# Reshaping a nanobody against isopentenyldiphosphate isomerase

The starting design is a nanobody (VHH) that sits against the C-terminal helix and a nearby strand of its target, isopentenyldiphosphate isomerase from Aquimarina.

Target sequence: MAGFFILLMADEFIDILNKDGTPTQTTALKSEAHKLGLFHKSVHLWIATPKKELIIQKRAANKDTFPDLWDVSVAGHIGAGEEAQQALIRETKEEIGIVVTKESLRFIGVRCSQKKPTLSIIDNEYQYLYIALLNLEVENCKLQREEVAELKAISIPSFEQKITKGNLTEFVPHGKDYYTLILAHINALFGS

Starting design: QVQLQESGGGLVQAGGSLRLSCAVSGIDFSSKAMYWYRQAPGKQRELVAIILSNGREFYADSAKGRFTISRDNTKNTVYLQMDNLKPEDTAVYYCNAFLRRKEYWGQGTQVTVSS

Backbone model:
């Protein structure tokens, strides 16, 4: 029963949403939600630094979805009964070893995302989007190697150029509109 | 103390126009990005537009092509020109600033678009 241990260790109960994002008041296992295409909640955090850098993570090679692609600084599912900020604080500590406070997180919106990353996974999410300006050095982060292969600082102008030129093939395919929205909010941090 | 005061809301026919204003005091306005958000009844607050201190603009998809954000640094005021209004634009509109890890919100101004 080699596969059973992986399912138990990685699986979790999550709150199920209607297609329009309203609560159903029911829960399911994440694996069930992905099999059936049930809508659920996740968090995304983009971390910028005072050096005008954006922190990005490379997904581990053995991830079920989008292995080896660059992605947001921190992302994860919101557990059943967990609030978005609670999930983000937990995921940030788990994935990159950084403790953040609610006060350092700025909520910037909710986005509906529907993806079929594999033939057997239907990932329908309402993504709760956050940004933070943190004085963070990548070298001081402690990575959860099962989830994160690498953490990197990229200059905001360089990232903007990639979006503008459509050169995002090494990134999770969230779409140009997603990356453009994130960039607008990140640039606003430095114009305030 | 920071203050944001919206004005210019009201009732308008579909297809009509409104210009919202937000007067800002208590911050160095010319160096800050400014935001417009809106919230319809029963819905989450959503972004409408952002204007950076250098004048760069960003629009949510619902606003593109119909709304224009602008700023006047001599009057410490940000504007939202809303054209070709639709009933789904009915909401309370808020101006917003974010600095030093604090969010500042105005009281909001009601926009109602009749069909």
């Amino acid at each position: 029963m080699a596969g059973f241990f992986i399912l138990l260790m990685a699986d979790e109960f999550i709150d199920i949403l209607n297609k329009d994002g309203t609560p159903t008041q029911t829960t399911a296992l994440k694996s069930e939600a992905h099999k059936l295409g049930l809508f659920h909640k996740s968090v995304h955090l983009w971390i910028a630094t005072p050096k005008k850098e954006l922190i990005i993570q490379k997904r581990a090679a053995n991830k079920d979805t989008f292995p080896d692609l660059w992605d947001v600084s921190v992302a994860g599912h919101i557990g059943a009964g967990e609030e978005a900020q609670q999930a983000l604080i937990r995921e940030t500590k788990e994935e990159i070893g950084i403790v953040v406070t609610k006060e350092s997180l700025r909520f910037i919106g909710v986005r509906c995302s529907q993806k079929k990353p594999t033939l057997s996974i239907i990932d329908n999410e309402y993504q709760y989007l956050y940004i933070a300006l943190l004085n963070l050095e990548v070298e001081n982060c402690k990575l959860q190697r099962e989830e994160v292969a690498e953490l990197k600082a990229i200059s905001i102008p360089s990232f903007e150029q990639k979006i503008t030129k459509g050169n995002l093939t090494e990134f999770v395919p969230h779409g140009k509109d997603y990356y453009t929205l994130i960039l607008a909010h990140i640039n606003a941090l430095f114009g305030s | 103390q920071v203050q944001l005061q919206e004005s210019g809301g009201g009732l308008v026919q579909a297809g009509g126009s409104l210009r919202l204003s937000c007067a800002v005091s208590g911050i160095d306005f010319s160096s800050k990005a400014m935001y417009w958000y809106r919230q319809a009844p029963g819905k989450q607050r959503e972004l409408v537009a952002i204007i950076l201190s250098n004048g760069r603009e960003f629009y949510a998809d619902s606003a593109k092509g119909r709304f224009t954000i602008s700023r006047d640094n001599t009057k410490n005021t940000v504007y939202l020109q809303m054209d070709n209004l639709k009933p789904e634009d009915t909401a309370v509109y808020y101006c917003n600033a974010f600095l030093r890890r604090k969010e500042y919100w105005g009281q909001g101004t009601q926009v109602t678009v009749s069909s």

Residues are numbered sequentially along each chain, without an antibody numbering scheme. The binder's Ala33 in CDR1 and Ile50, Leu52 and Phe58 in CDR2 lie along the target helix between Thr180 and Ala188. Target Arg106, on the strand, meets the binder's Tyr35 from CDR1 and Asn96, Phe98 and Glu103 from CDR3. Binder Arg56 forms a salt bridge with target Glu160, while framework Asp61 sits near the like charge of target Asp177.

All structures and outcomes here are computed predictions, and none has been measured. Each design is built on, and compared with, the best so far, called the incumbent.

## 1. What does Ser53Asn do in CDR2?

Predicted affinity decreases, so the starting design stays. Ser53 only grazes target Gly191, whereas asparagine rests against it and hydrogen bonds to its backbone. These added contacts do not explain the loss.

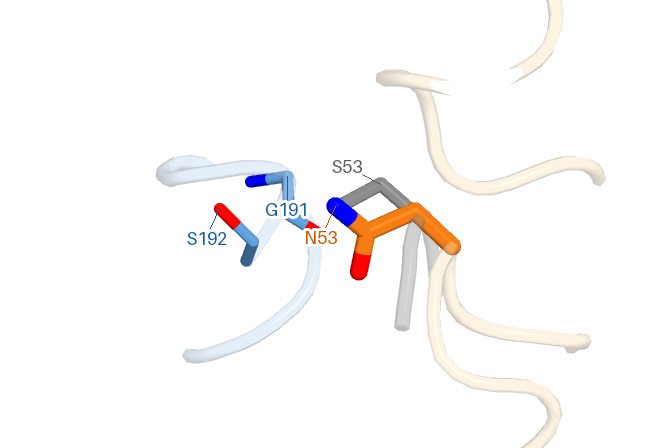
Ser53Asn beside Gly191 and Ser192, with the old side chain in gray, the new one in orange and these target residues in blue. Throughout, dashed lines are the polar contacts of just the one model drawn; the text goes by what most predictions agree on, which may be fewer bonds.

## 2. How does Ser53Arg fare at the same site?

It comes out far behind in the prediction. Where serine brushed target Gly191, arginine leaves the binder without a reliable placement. A long, charged side chain may be hard to accommodate by the target's tail.

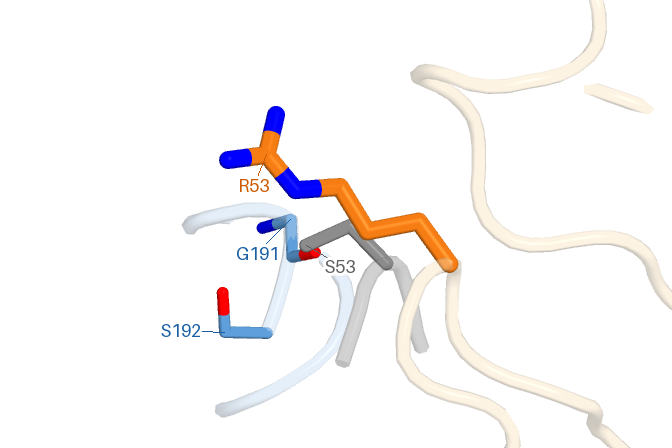
Ser53Arg near target Gly191 and Ser192.

## 3. What follows from Glu103Gln in CDR3?

This design is expected to be a much weaker binder. The binder's Glu103 forms a salt bridge with target Arg106, and with glutamine no convincing complex emerges. The two side chains are similar in shape, which points to the lost negative charge as the cause.

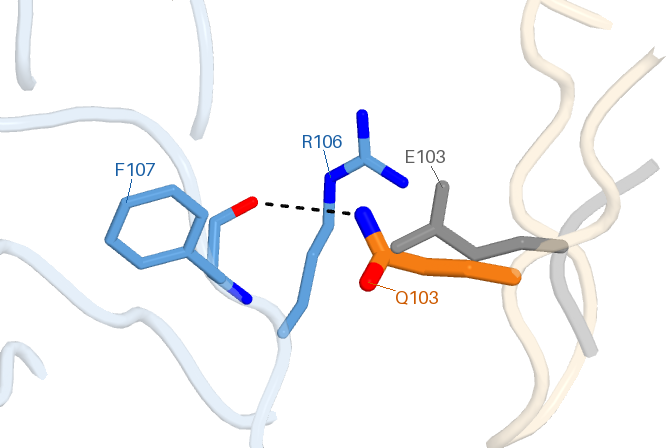
Glu103Gln with target Arg106 and Phe107.

## 4. How do Ala33Phe and Phe58Tyr perform together?

Predicted affinity decreases sharply, and the binder's position becomes uncertain. In the incumbent, Ala33 lies against target Ala188, and Phe58 covers target Thr180, Leu181 and Ala184. A ring replacing alanine's methyl group could crowd the helix, but the pair does not isolate either substitution.

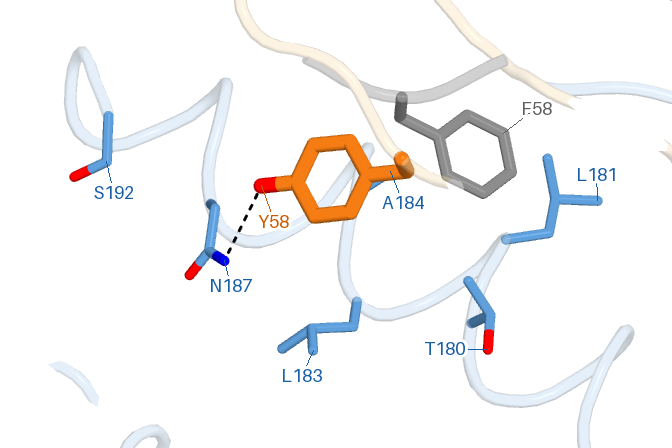
Phe58Tyr among target residues including Thr180, Leu181, Ala184 and Asn187.

## 5. What about Phe58Tyr with Glu103Asp?

The pair comes out far ahead in the prediction and becomes the incumbent. Tyr58 keeps phenylalanine's contact with target Ala184, though not those with Thr180 and Leu181. Asp103 preserves the salt bridge to target Arg106 with a shorter side chain. That may seat the binder better, but the contacts do not reveal which substitution earns the gain. Because Tyr58 is accepted here, Ala33Phe looks the likelier problem in design 4.

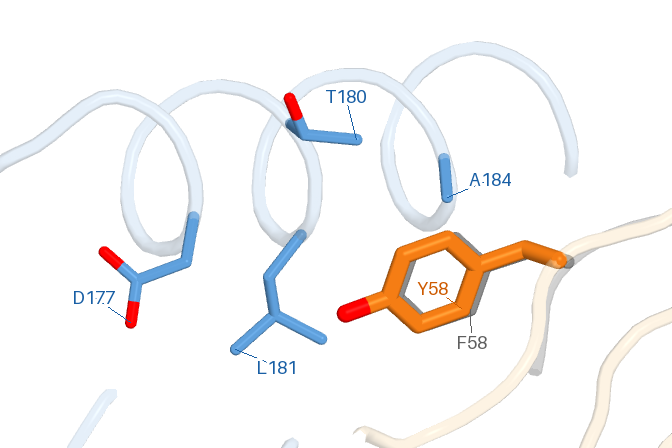
Phe58Tyr alongside target Asp177, Thr180, Leu181 and Ala184.

## 6. What happens with Asn96Tyr?

A much weaker binder is expected, and the substitution is dropped. Asn96 in CDR3 hydrogen bonds to target Arg106, while the tyrosine design has no dependable binding arrangement. The ring is plausibly too large for the space beside that arginine.

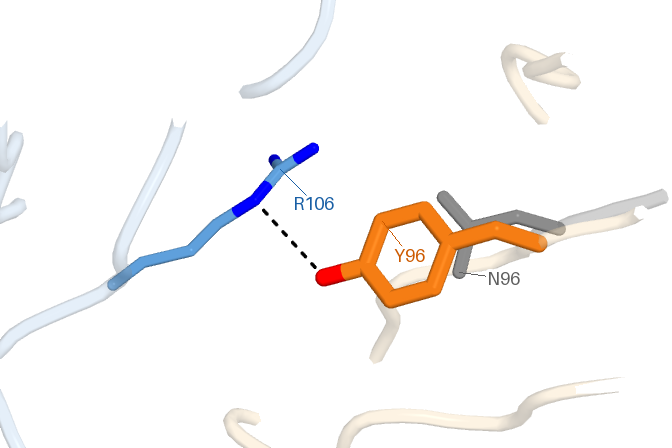
Asn96Tyr next to target Arg106.

## 7. Where does Arg101Leu leave the design?

Predicted affinity is about unchanged, so Arg101 stays. This CDR3 arginine only skims the target's Glu103 and Leu133, and leucine keeps just the faint touch on that glutamate. Neither side chain seems to contribute much in this design.

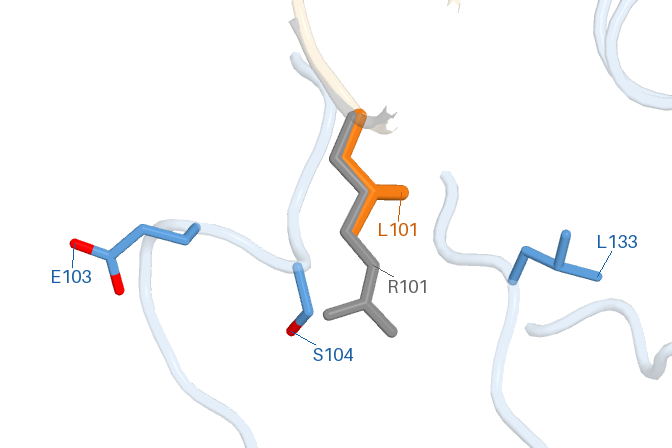
Arg101Leu near target Glu103, Ser104 and Leu133.

## 8. What is the effect of Phe98Ser?

The design falls far behind the incumbent in the prediction. Phe98 presses against target Arg106 and Leu189, linking strand and helix, and with serine the binder cannot be placed with confidence. A small polar group probably cannot replace the ring's broad packing surface.

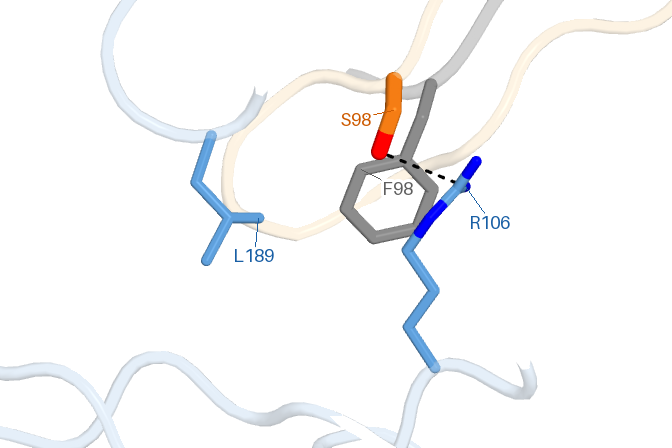
Phe98Ser with target Arg106 and Leu189.

## 9. How does the pair Ala33His and Ile50Val compare?

Predicted affinity decreases greatly, with no trustworthy model of the complex. Before the change, Ala33 meets target Ala188, and Ile50 meets target Ala184 and His185. Histidine may add too much bulk while valine removes useful packing, and either or both could be responsible.

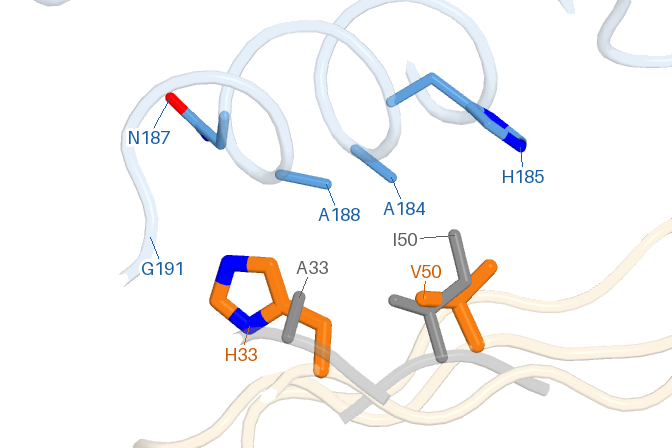
Ala33His and Ile50Val by target residues including Ala184, His185 and Ala188.

## 10. What does Tyr35Phe change?

It comes out behind in the prediction, and Tyr35 is kept. Phenylalanine still lies against target Arg106 and Ala188 and also reaches His185, but it lacks the hydroxyl that hydrogen bonds to Arg106. That bond appears to be worth more than the extra packing.

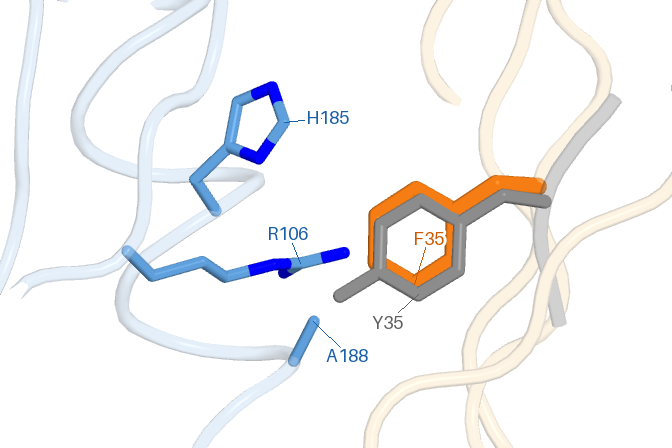
Tyr35Phe amid target Arg106, His185 and Ala188.

## 11. How does Asp103Val turn out?

The result is expected to be a far weaker binder. Aspartate pairs with target Arg106, whereas the valine design has no reliable placement. As with glutamine earlier, a neutral residue cannot make the salt bridge, which strengthens the case for an acid here.

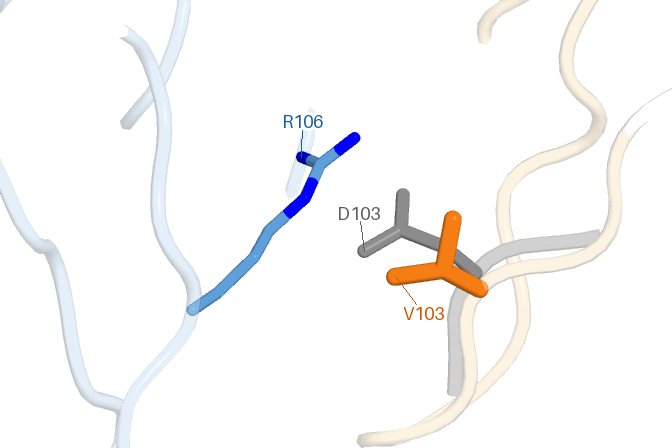
Asp103Val near target Arg106, with the variant laid onto the earlier design's pose.

## 12. What comes of Ser53Leu?

It finishes about level in the prediction, so serine remains. Leucine turns a glancing contact with target Gly191 into closer packing, without evident benefit. Its acceptance suggests that size alone does not explain the losses with asparagine and arginine, whose polar or charged ends may matter.

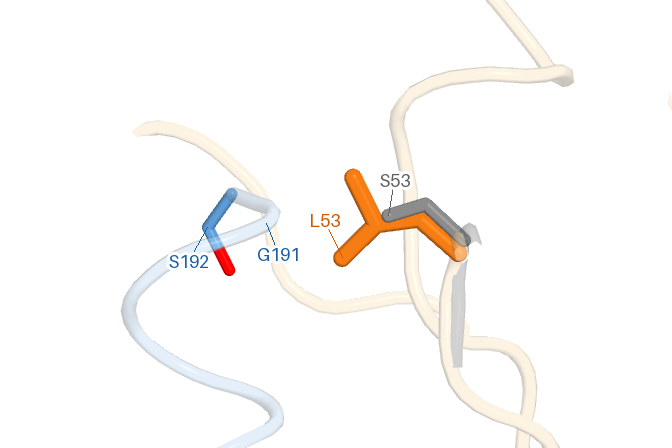
Ser53Leu beside target Gly191 and Ser192.

## 13. How does Phe98Tyr fare?

Predicted affinity increases, and Tyr98 joins Tyr58 and Asp103 in the incumbent. Unlike serine, tyrosine preserves the ring's packing against target Arg106 and Leu189. Binder Arg101 also settles against target Ser104. No hydrogen bond to the target appears for the new hydroxyl, so the benefit may come from a small adjustment of CDR3.

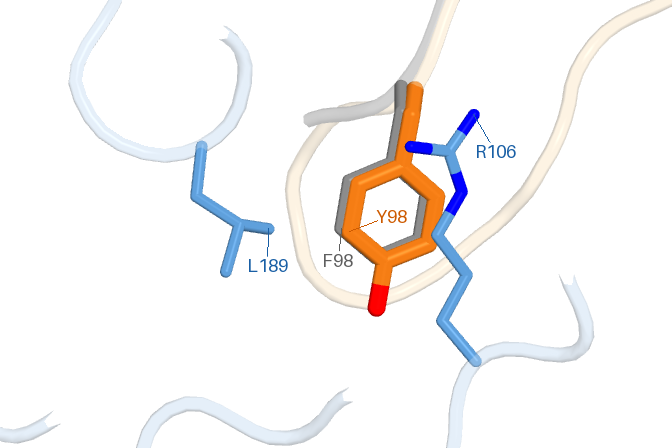
Phe98Tyr with target Arg106 and Leu189.

## 14. What does Ser31Asn do in CDR1?

The design is expected to bind about as well as the incumbent, which keeps its place. Serine and asparagine both make only fleeting contact with target Gly191, as suits a position on the rim of the interface.

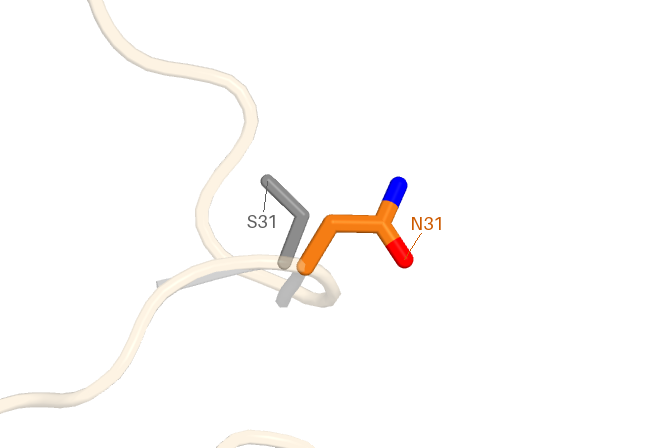
Ser31Asn, with no target residue close enough to be drawn.

## 15. What happens with Asp103Gly?

Predicted affinity decreases steeply, so Asp103 stays. Glycine makes no lasting contact with the target, and the salt bridge to target Arg106 disappears. The binder also loses Tyr35's packing and Asn96's hydrogen bond with that arginine, along with Tyr98's contact with target Leu189. The acid may therefore help organize the surrounding cluster.

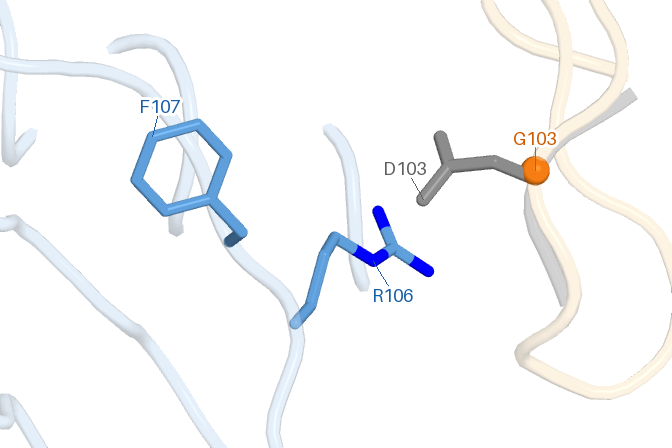
Asp103Gly near target Arg106 and Phe107.

## 16. What is the effect of Leu52Asn?

This design is expected to be a stronger binder and becomes the incumbent. Leu52 in CDR2 leans on target Asn187 and Ala188. Asparagine instead hydrogen bonds to the backbone of target Asn187 and Ser192 and rests against Gly191. Meanwhile, binder Tyr58 gives up a hydrogen bond to target Asn187 and gains packing with Thr180 and Leu181. Backbone groups are often left unpaired where a helix ends, which may explain why an amide suits this site.

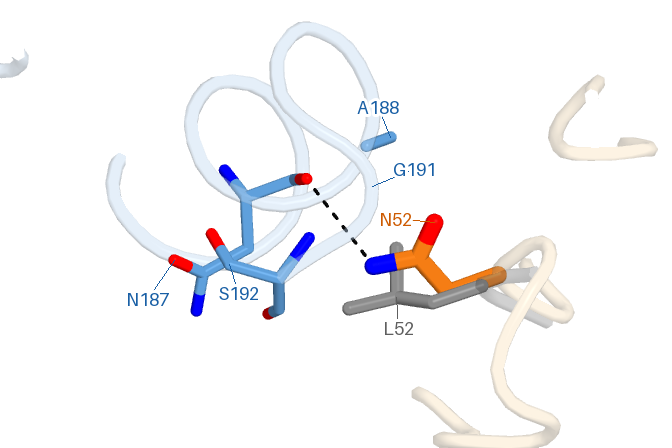
Leu52Asn with target Asn187, Ala188, Gly191 and Ser192.

## 17. Where does Asn96Leu leave the design?

It comes out behind in the prediction and is not kept. In this incumbent, Asn96 makes only marginal contact with target Arg106, and leucine does the same. Binder Ser53 gains a hydrogen bond to the backbone of target Gly191, so the contacts do not explain the decline. Together with the tyrosine result, this suggests that a small polar residue fits better beside the arginine.

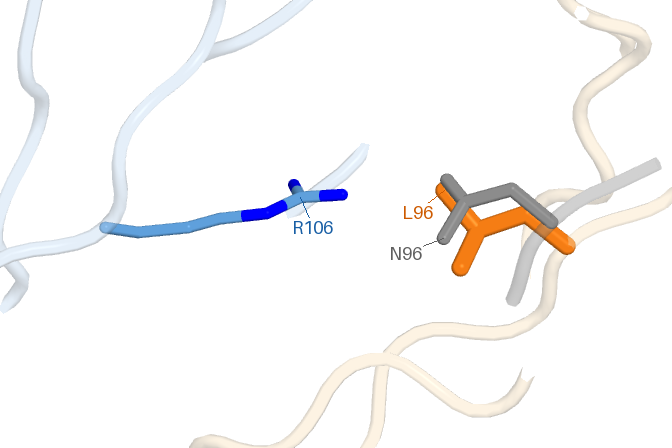
Asn96Leu next to target Arg106.

## 18. How do Ile50Leu and Tyr98His perform together?

Predicted affinity decreases by a wide margin, and the incumbent stands. Leu50 retains isoleucine's contact with target Ala184 but loses His185. His98 still lies against target Arg106 and adds a hydrogen bond to it, yet no longer reaches Leu189. Reduced packing along the helix is a plausible cause, although neither substitution can be singled out.

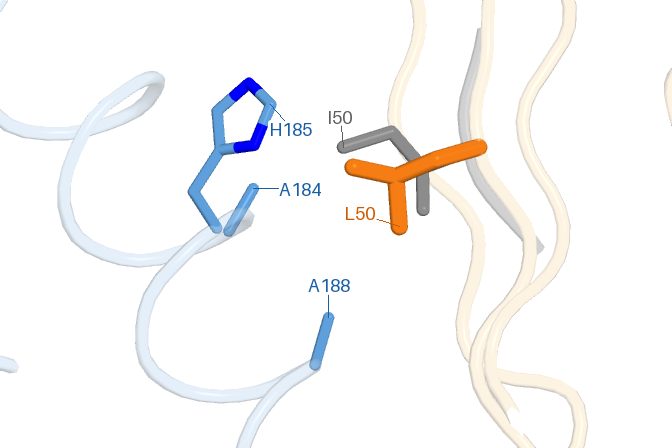
Ile50Leu by target Ala184, His185 and Ala188.

## What does this target want from a binder?

The best design overall is design 16, which carries Leu52Asn, Phe58Tyr, Phe98Tyr and Glu103Asp. It comes out far ahead of the starting design in the prediction, and its interface is modelled with confidence.

Final design: QVQLQESGGGLVQAGGSLRLSCAVSGIDFSSKAMYWYRQAPGKQRELVAIINSNGREYYADSAKGRFTISRDNTKNTVYLQMDNLKPEDTAVYYCNAYLRRKDYWGQGTQVTVSS

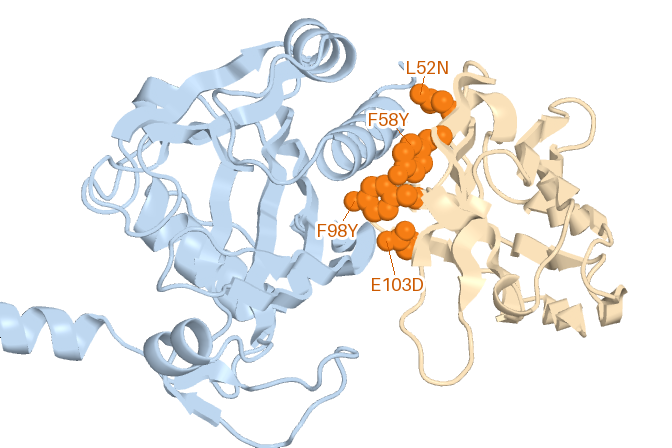
The whole final complex, with the target in pale blue, the binder in pale orange and side chains that differ from the start as orange spheres.

The predictions favor a binder that surrounds target Arg106. That means an acid at binder position 103, aspartate in the best design, along with a hydrogen-bonding tyrosine at 35 and a small polar asparagine at 96. Position 98 does best with an aromatic ring that spans target Arg106 and Leu189, with tyrosine ahead of phenylalanine.

Along the target helix, the favored binder keeps a small alanine at 33, isoleucine at 50 and tyrosine at 58, although these positions change only in paired substitutions. Where the helix ends, asparagine at 52 is preferred to leucine and bonds to the target backbone. The salt bridge from binder Arg56 to target Glu160 persists, as does the proximity of binder Asp61 to target Asp177, but neither is tested.

The predictions argue against neutralizing binder position 103, removing the ring at 98 or the hydroxyl at 35, and placing larger, less polar residues at 96. Bulk at 33 is probably also best avoided. At the rim, the substitutions tried at 31, 53 and 101 bring no gain, and asparagine or arginine at 53 lowers predicted affinity.